The target was urease subunit gamma from Jannaschia sp.

Target sequence: MNLTPREKDKLLISLAAMVARGRLERGCKLNHPEAIALITDYVVEGARDGRAVADLMEAGAHVITADQCMDGIAAMIHDVQVEATFPDGTKLVTVHHPIR

Starting nanobody, numbered sequentially along the chain: DVQLVESGGGLVQAGGSLRVSCAASGRTSSILTMGWFRQAPGKEREFVAAITWVWGDTYYADSVKGRFTISRDSAKNTVYLQMNSLKPEDTAVYYCAAAVRLVFRPNSFRSAAKYWGQGTQVTVSS

A model of the two together, with the target as the first chain:
């Protein structure tokens, strides 16, 4: 495959988020990297859909809840920062206190 | 602050098809999972189908697999349930439900559903 490192990273995030969703479906609690990937992919997909940055920042904090994660994960993750591609360009989206 | 309105219910003969819709309005950006439950007279409300809003993952009750298809139109904030090969046992009030978090299992969706529609009647005659 002739993908840039950034394109490869985004594919890995998409795959990791798919794994995380499968684990939630089976009733498994998410670990740290799984939670990060799922929130990150939510923002990436929302950006591709053209949703506003402010909307993604707010809604990204509701994707998963603390009870869907292993103990302590919610407290460990203060922010998730995502460089996401929108129809009008690449922007930084920060989801503050993303697991509640 | 989210309103769900079902439409498209009616009377259909066994073996027929029907499509029901659920339109969401209000503060819909918080919705992450939408789906359908149904309740026949004298029975408990049961899960039918659900779809995750962003990723489009679908899942179905065993009793409807292969016959029902859930889909979404994100531009219209609308979820559809296409019901084919209908049986008299499918007769029920069909309720649209929405959760503000990702939910992938029937029992979890029942408890997590924050918003409910008023229901649309589907009647399948013999």
């Amino acid at each position: 495959m002739n993908l840039t490192p950034r394109e490869k990273d985004k594919l890995l995030i998409s795959l990791a988020a798919m794994v995380a969703r499968g684990r939630l479906e089976r009733g498994c609690k998410l670990n740290h990297p799984e939670a990060i990937a799922l929130i990150t992919d939510y923002v990436v997909e929302g950006a591709r859909d053209g949703r506003a940055v402010a909307d993604l920042m707010e809604a990204g904090a509701h994707v998963i809840t603390a009870d869907q994660c292993m103990d302590g994960i919610a407290a460990m993750i203060h922010d998730v920062q995502v460089e996401a591609t929108f129809p009008d360009g690449t922007k930084l989206v920060t989801v503050h206190h993303p697991i509640r | 602050d989210v309103q769900l309105v079902e439409s498209g219910g009616g009377l259909v003969q066994a073996g027929g098809s029907l499509r029901v819709s659920c339109a969401a309005s209000g503060r819909t950006s918080s919705i992450l999972t939408m789906g359908w439950f149904r309740q026949a007279p004298g029975k408990e409300r049961e899960f039918v189908a659900a779809i995750t809003w962003v990723w489009g993952d679908t899942y179905y009750a065993d009793s409807v697999k292969g016959r029902f298809t859930i889909s979404r139109d994100s531009a219209k904030n609308t979820v559809y349930l296409q019901m084919n090969s209908l049986k008299p046992e499918d007769t029920a009030v069909y309720y649209c439900a929405a959760a503000v978090r990702l939910v992938f299992r029937p029992n979890s969706f029942r408890s997590a559903a924050k918003y409910w529609g008023q229901g649309t009647q589907v009647t399948v005659s013999s």

The structures and binding effects described here may be plausible, but all were computed and none measured.

The first variant gave the nanobody glutamate in place of Trp55, serine in place of Val100 and lysine in place of Arg105. Predicted affinity fell sharply, and no reliable pose emerged. In CDR2, Trp55 had rested on the target's Arg21, Leu38 and Tyr42 and hydrogen-bonded to its Asp41. Glutamate there probably lost nonpolar cover and brought like charges together, though the two CDR3 mutations may have contributed.

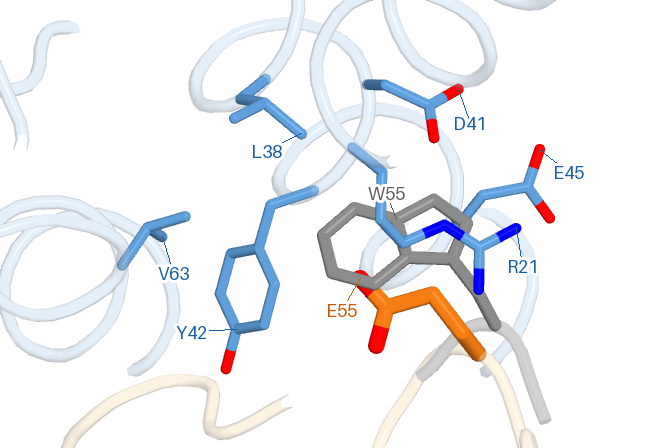
Glutamate (new, orange) in place of Trp55 (old, gray), with target residues including Arg21, Asp41 and Tyr42 in blue. Here and below, any dashes link polar atoms that lie close in one sampled model; only those that persist from model to model count as bonds in the text.

Asparagine in place of Arg27, aspartate in place of Ser29 and isoleucine in place of Leu102 were strongly disfavored by the calculation. The pose became uncertain. In CDR1, Arg27 had formed a salt bridge with target Glu58, and Ser29 had lain against target Asp55, so a more negative loop plausibly suited this acidic patch poorly.

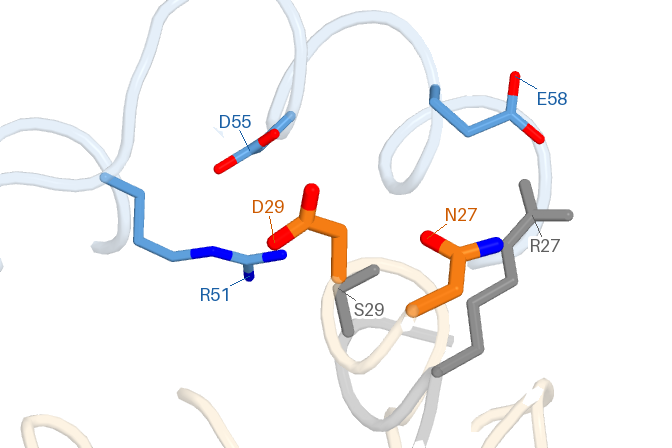
Aspartate in place of Ser29 and asparagine in place of Arg27, near target Arg51, Asp55 and Glu58.

Glycine in place of Val100 and tyrosine in place of Phe104, both in CDR3, were expected to enhance affinity, and this variant became the working design. Position 100 still only grazed target His62, and the ring still lay on target Arg21, Leu24 and Glu25. The binder's Arg105 gained contact with target Gly27, but neither mutation could be credited alone.

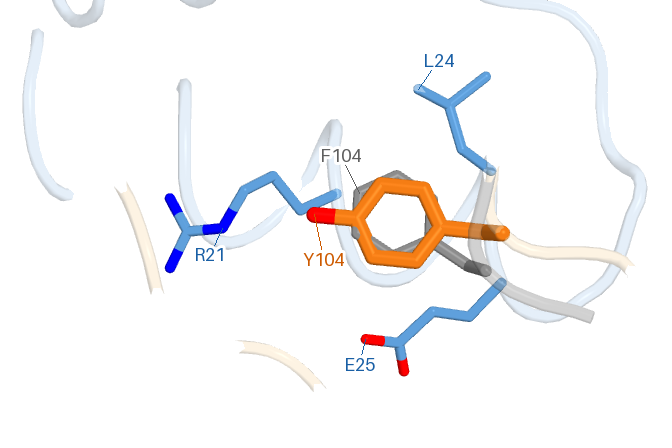
Tyrosine in place of Phe104, beside target Arg21, Leu24 and Glu25.

With isoleucine in place of Val54 and valine in place of Leu102, predicted affinity fell far below that of the working design. Val54 had touched target Tyr42 and Glu45, while Leu102 had contacted target Leu38 and Val63 and made backbone hydrogen bonds to Val63 and Gln68. Without a trustworthy new pose, the cost of such conservative changes went unexplained.

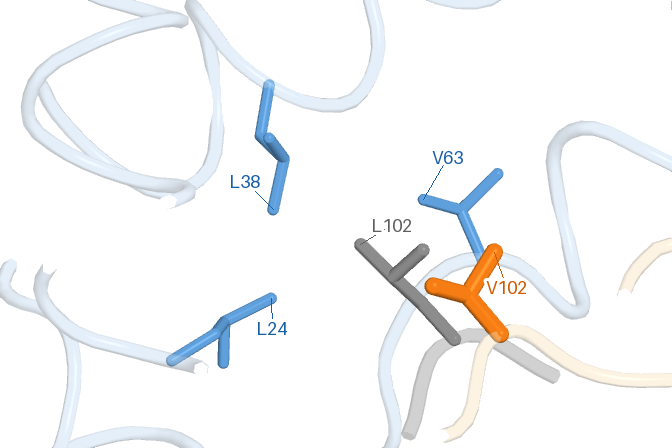
Valine in place of Leu102, near target Leu24, Leu38 and Val63.

A variant with arginine in place of Ser29, leucine in place of Val54 and phenylalanine in place of Tyr104 was far inferior by the score. It could not be placed reliably. Phenylalanine had been tolerated in the starting design, so suspicion fell more on the reshaped residue 54 or on arginine near target Arg51, Ser29's backbone hydrogen-bond partner.

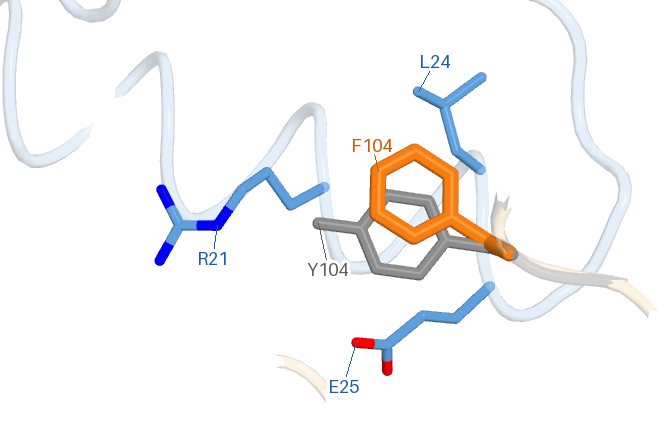
Phenylalanine in place of Tyr104, overlaid on the earlier pose beside target Arg21, Leu24 and Glu25.

Isoleucine in place of Val54, valine in place of Leu102 and aspartate in place of Lys114 were predicted to boost binding greatly, and all three entered the working design. The larger Ile54 reached target Arg51 as well as Tyr42 and Glu45. Val102 paired backbone to backbone with target His62, where leucine had paired with Val63, and Tyr104 traded target Glu25 for Leu38. The first two mutations had been disfavored without Asp114, so it made the difference in this combination. Yet CDR3 position 114 had no stable target contact before or after, and the contacts did not explain its effect.

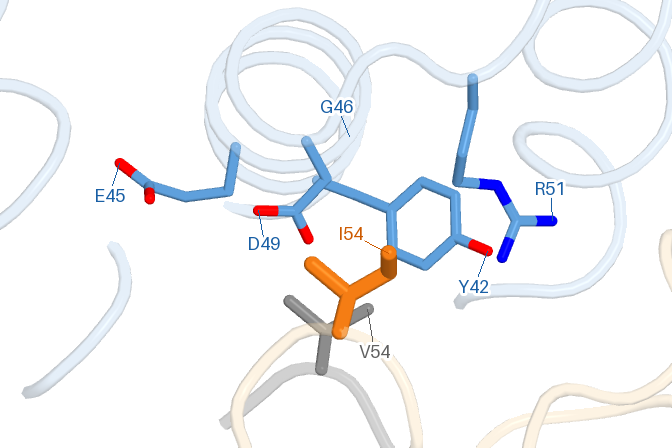
Isoleucine in place of Val54, near target Tyr42, Glu45 and Arg51.

Next came alanine in place of Ser29, glutamine in place of Ile31 and lysine in place of Arg105, together expected to reduce affinity substantially. Ala29 touched target Glu58 but lacked serine's hydrogen bonds to target Arg51 and Asp55. Lys105 lost arginine's bond to the backbone of target Glu25, while position 31 stayed peripheral. The missing polar contacts were a likely cause.

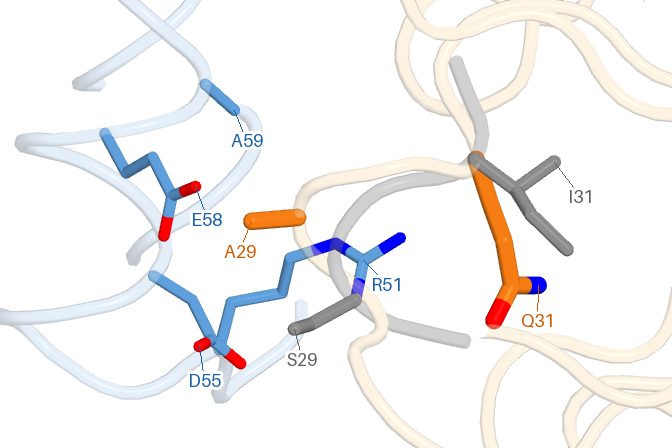
Alanine in place of Ser29 and glutamine in place of Ile31, near target Arg51, Asp55 and Glu58.

The calculation heavily disfavored asparagine in place of Tyr59 with aspartate in place of Arg105. CDR2 position 59 only brushed target Glu25 either way, but Asp105 gave up arginine's packing and hydrogen bond with that residue. A short, negative side chain was probably a poor neighbor for the glutamate.

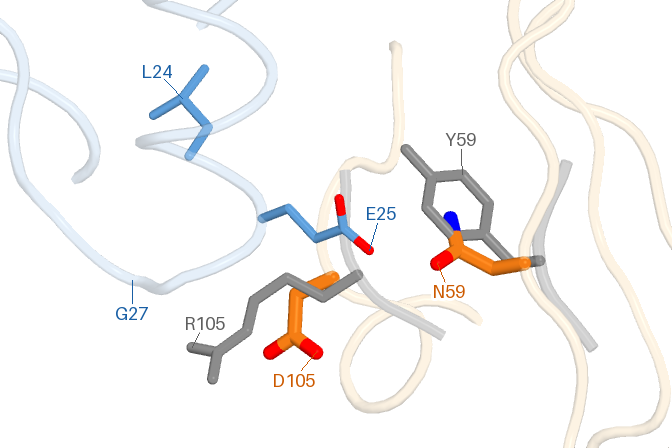
Aspartate in place of Arg105 and asparagine in place of Tyr59, near target Leu24, Glu25 and Gly27.

Proline in place of Arg101 and phenylalanine in place of Tyr104 were predicted to diminish binding severely. No dependable pose remained. Arg101 had leaned on target His62, and proline may have distorted the adjacent backbone pairing. Tyr104 had by now been hydrogen-bonding to the backbone of target Val63, presumably through the hydroxyl that phenylalanine lacks.

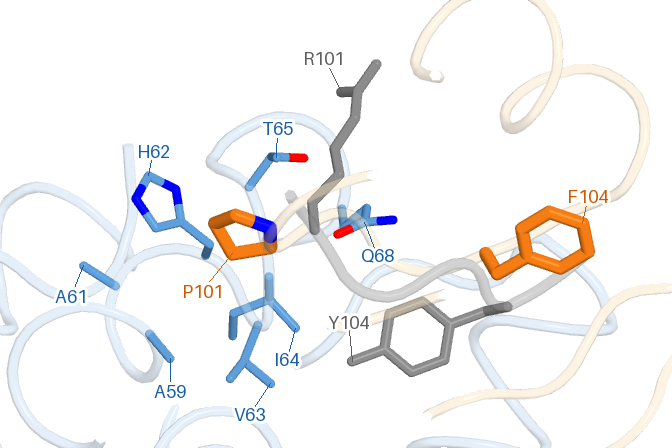
Phenylalanine in place of Tyr104 and proline in place of Arg101, overlaid on the earlier pose near target His62, Val63 and Ile64.

With valine in place of Arg101, leucine in place of Val102 and leucine in place of Tyr104, predicted affinity fell steeply. The binding mode was unresolved. Leu102 had been accommodated earlier, so likelier causes were the loss of Arg101 or of the ring that had covered target Arg21, Leu24, Leu38 and Ile64.

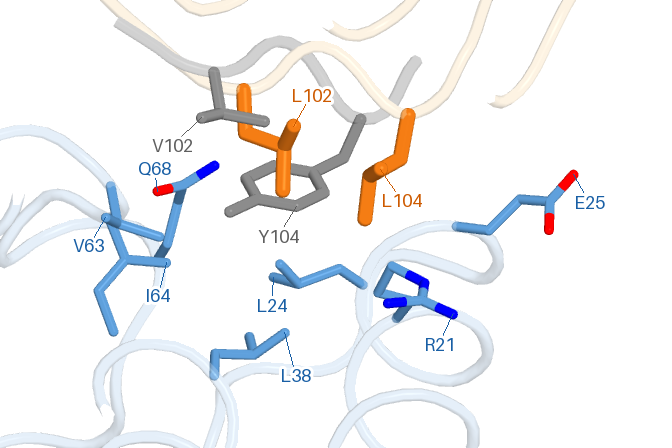
Leucine in place of both Tyr104 and Val102, near target Leu24, Leu38, Val63 and Ile64.

Proline in place of Arg27, tyrosine in place of Asp57 and tryptophan in place of Tyr104 made a variant that was inferior by the score. Trp104 kept most of tyrosine's contacts, including the bond to target Val63, but not the one with Ile64. The salt bridges from Arg27 to target Glu58 and from Asp57 to target Arg21 disappeared, perhaps outweighing Tyr59's new hydrogen bond to target Glu25.

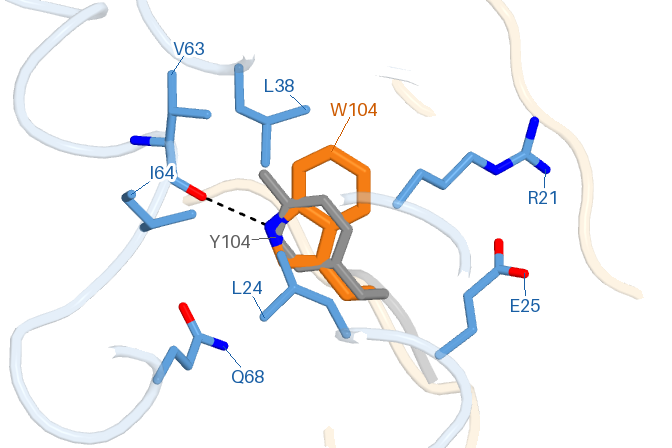
Tryptophan in place of Tyr104, among target Arg21, Leu24, Leu38 and Val63.

Serine in place of Ile54, leucine in place of Tyr104 and tyrosine in place of Arg105 were expected to reduce affinity greatly. No convincing complex was found. Serine offered little to set against target Tyr42, and the CDR3 mutations probably removed the hydrogen bonds to the target backbone at Val63 and Glu25.

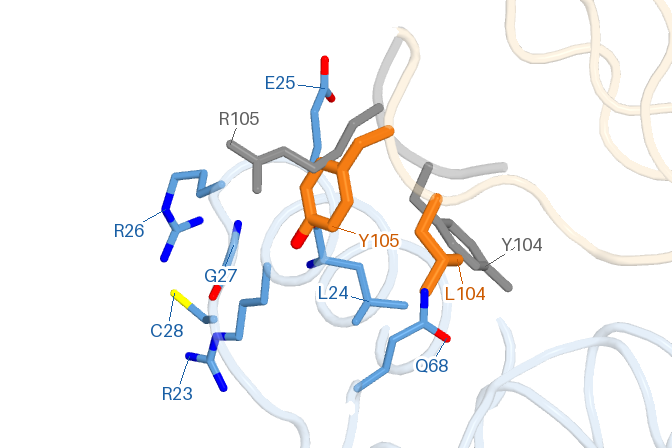
Leucine in place of Tyr104 and tyrosine in place of Arg105, overlaid on the earlier pose near target Leu24, Glu25 and Gly27.

Tyrosine in place of Ser29, phenylalanine in place of Trp55 and asparagine in place of Gly100 were strongly disfavored by the calculation. Phe55 occupied much the same patch but, lacking the indole NH, made no hydrogen bond to target Asp41. Tyr29 lost the bond to target Asp55, and Asn100 stayed marginal. Packing alone seemed unable to replace those bonds.

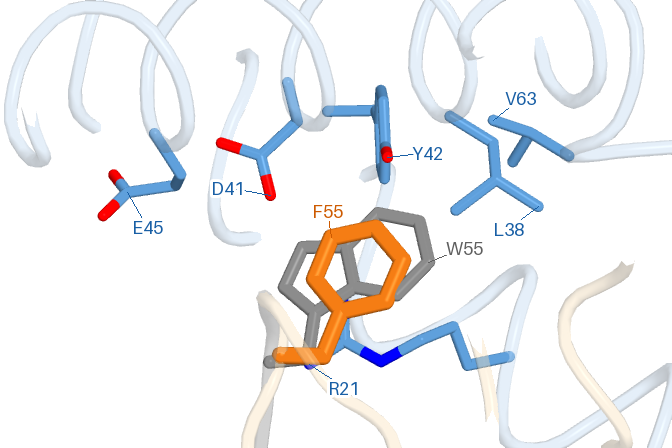
Phenylalanine in place of Trp55, among target Arg21, Leu38, Asp41 and Tyr42.

For alanine in place of Ser29, leucine in place of Trp55 and serine in place of Gly100, the fall in predicted affinity was large. Leu55 lay against target Tyr42 and Glu45, losing the target's Arg21, Leu38, Asp41 and Val63, and Ala29 scarcely reached target Asp55. Leucine was probably too small to span the tryptophan's site.

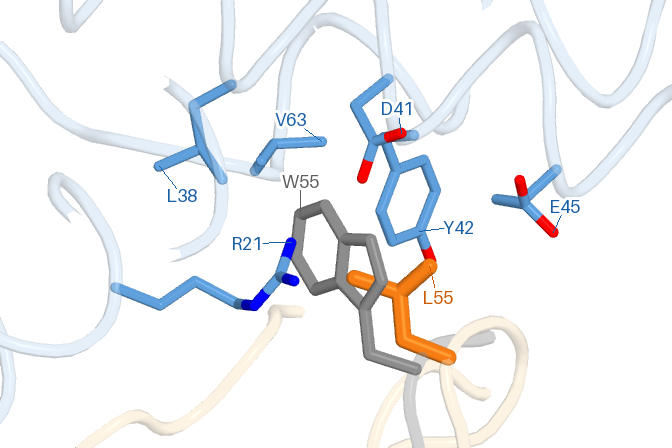
Leucine in place of Trp55, with target Leu38, Asp41, Tyr42 and Glu45.

Threonine in place of Tyr104 and proline in place of Arg105 were predicted to diminish binding drastically. The pose was indeterminate. Threonine presumably could not cover the ring's hydrophobic patch, while proline restricts the backbone and has no donor to offer target Glu25.

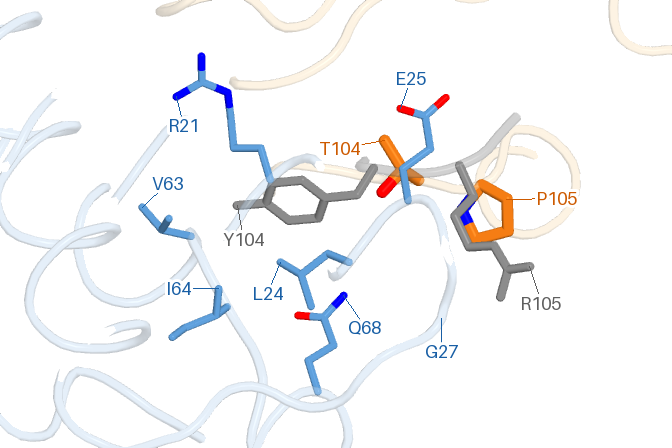
Threonine in place of Tyr104 and proline in place of Arg105, overlaid on the earlier pose near target Leu24, Glu25 and Val63.

A variant carrying isoleucine in place of Arg101 and glycine in place of Ser111 was far inferior by the score. It had no well-defined pose. Of the two original residues, only Arg101 had steadily touched the target, at His62. Either a branched side chain there or a more flexible CDR3 could have been responsible.

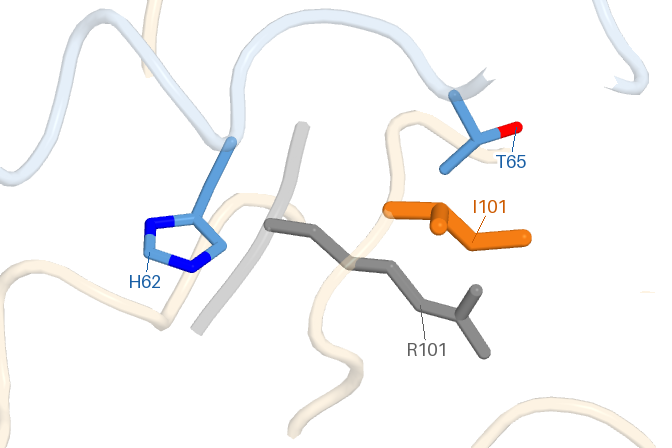
Isoleucine in place of Arg101, near target His62 and Thr65.

With leucine in place of Trp53, tyrosine in place of Val102 and serine in place of Arg105, predicted affinity fell sharply. The complex could not be modelled with confidence. Trp53 had only skimmed target Arg51 but may have supported CDR2. Tyrosine might have crowded the backbone pairing with target His62, and serine was probably too short to reach target Glu25.

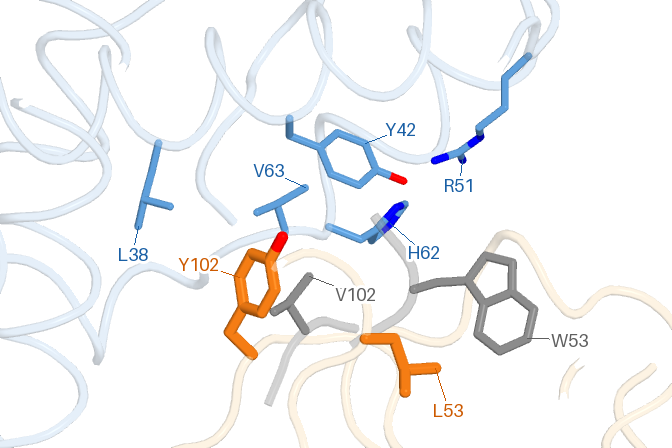
Tyrosine in place of Val102 and leucine in place of Trp53, near target Tyr42, Arg51 and His62.

The best design overall was the sixth variant, far superior to the start by the score and with a confidently predicted interface. It carried the mutations to Ile54, Gly100, Val102, Tyr104 and Asp114.

Final sequence: DVQLVESGGGLVQAGGSLRVSCAASGRTSSILTMGWFRQAPGKEREFVAAITWIWGDTYYADSVKGRFTISRDSAKNTVYLQMNSLKPEDTAVYYCAAAGRVVYRPNSFRSAADYWGQGTQVTVSS

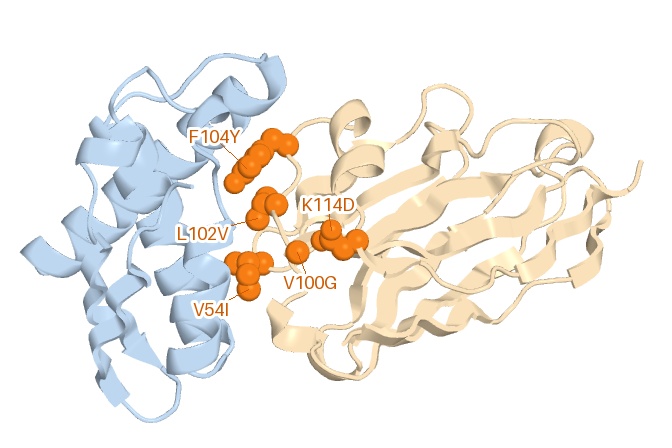
The final complex, with the target pale blue, the binder pale orange and the side chains that differ from the start as orange spheres.

Against this target, the predictions favored large aromatics that can also donate hydrogen bonds. Trp55 covered target Leu38 and Tyr42 while bonding to Asp41, and Tyr104 covered target Leu24, Leu38 and Ile64 while bonding to the Val63 backbone. Aliphatic Leu32 and Ile54 met target Tyr42, and Arg101 and Val102 engaged target His62. The Ile54 and Val102 pair was favored only alongside Asp114.

Around that core, the predictions favored complementary polar side chains on the binder: Arg27 for target Glu58, Ser29 for target Asp55, Asp57 for target Arg21 and Arg105 for target Glu25. They disfavored variants that shrank either aromatic, removed those polar partners, put acids beside target acids or introduced proline at contact positions. Because the mutations came in groups, these preferences for individual positions remained inferences.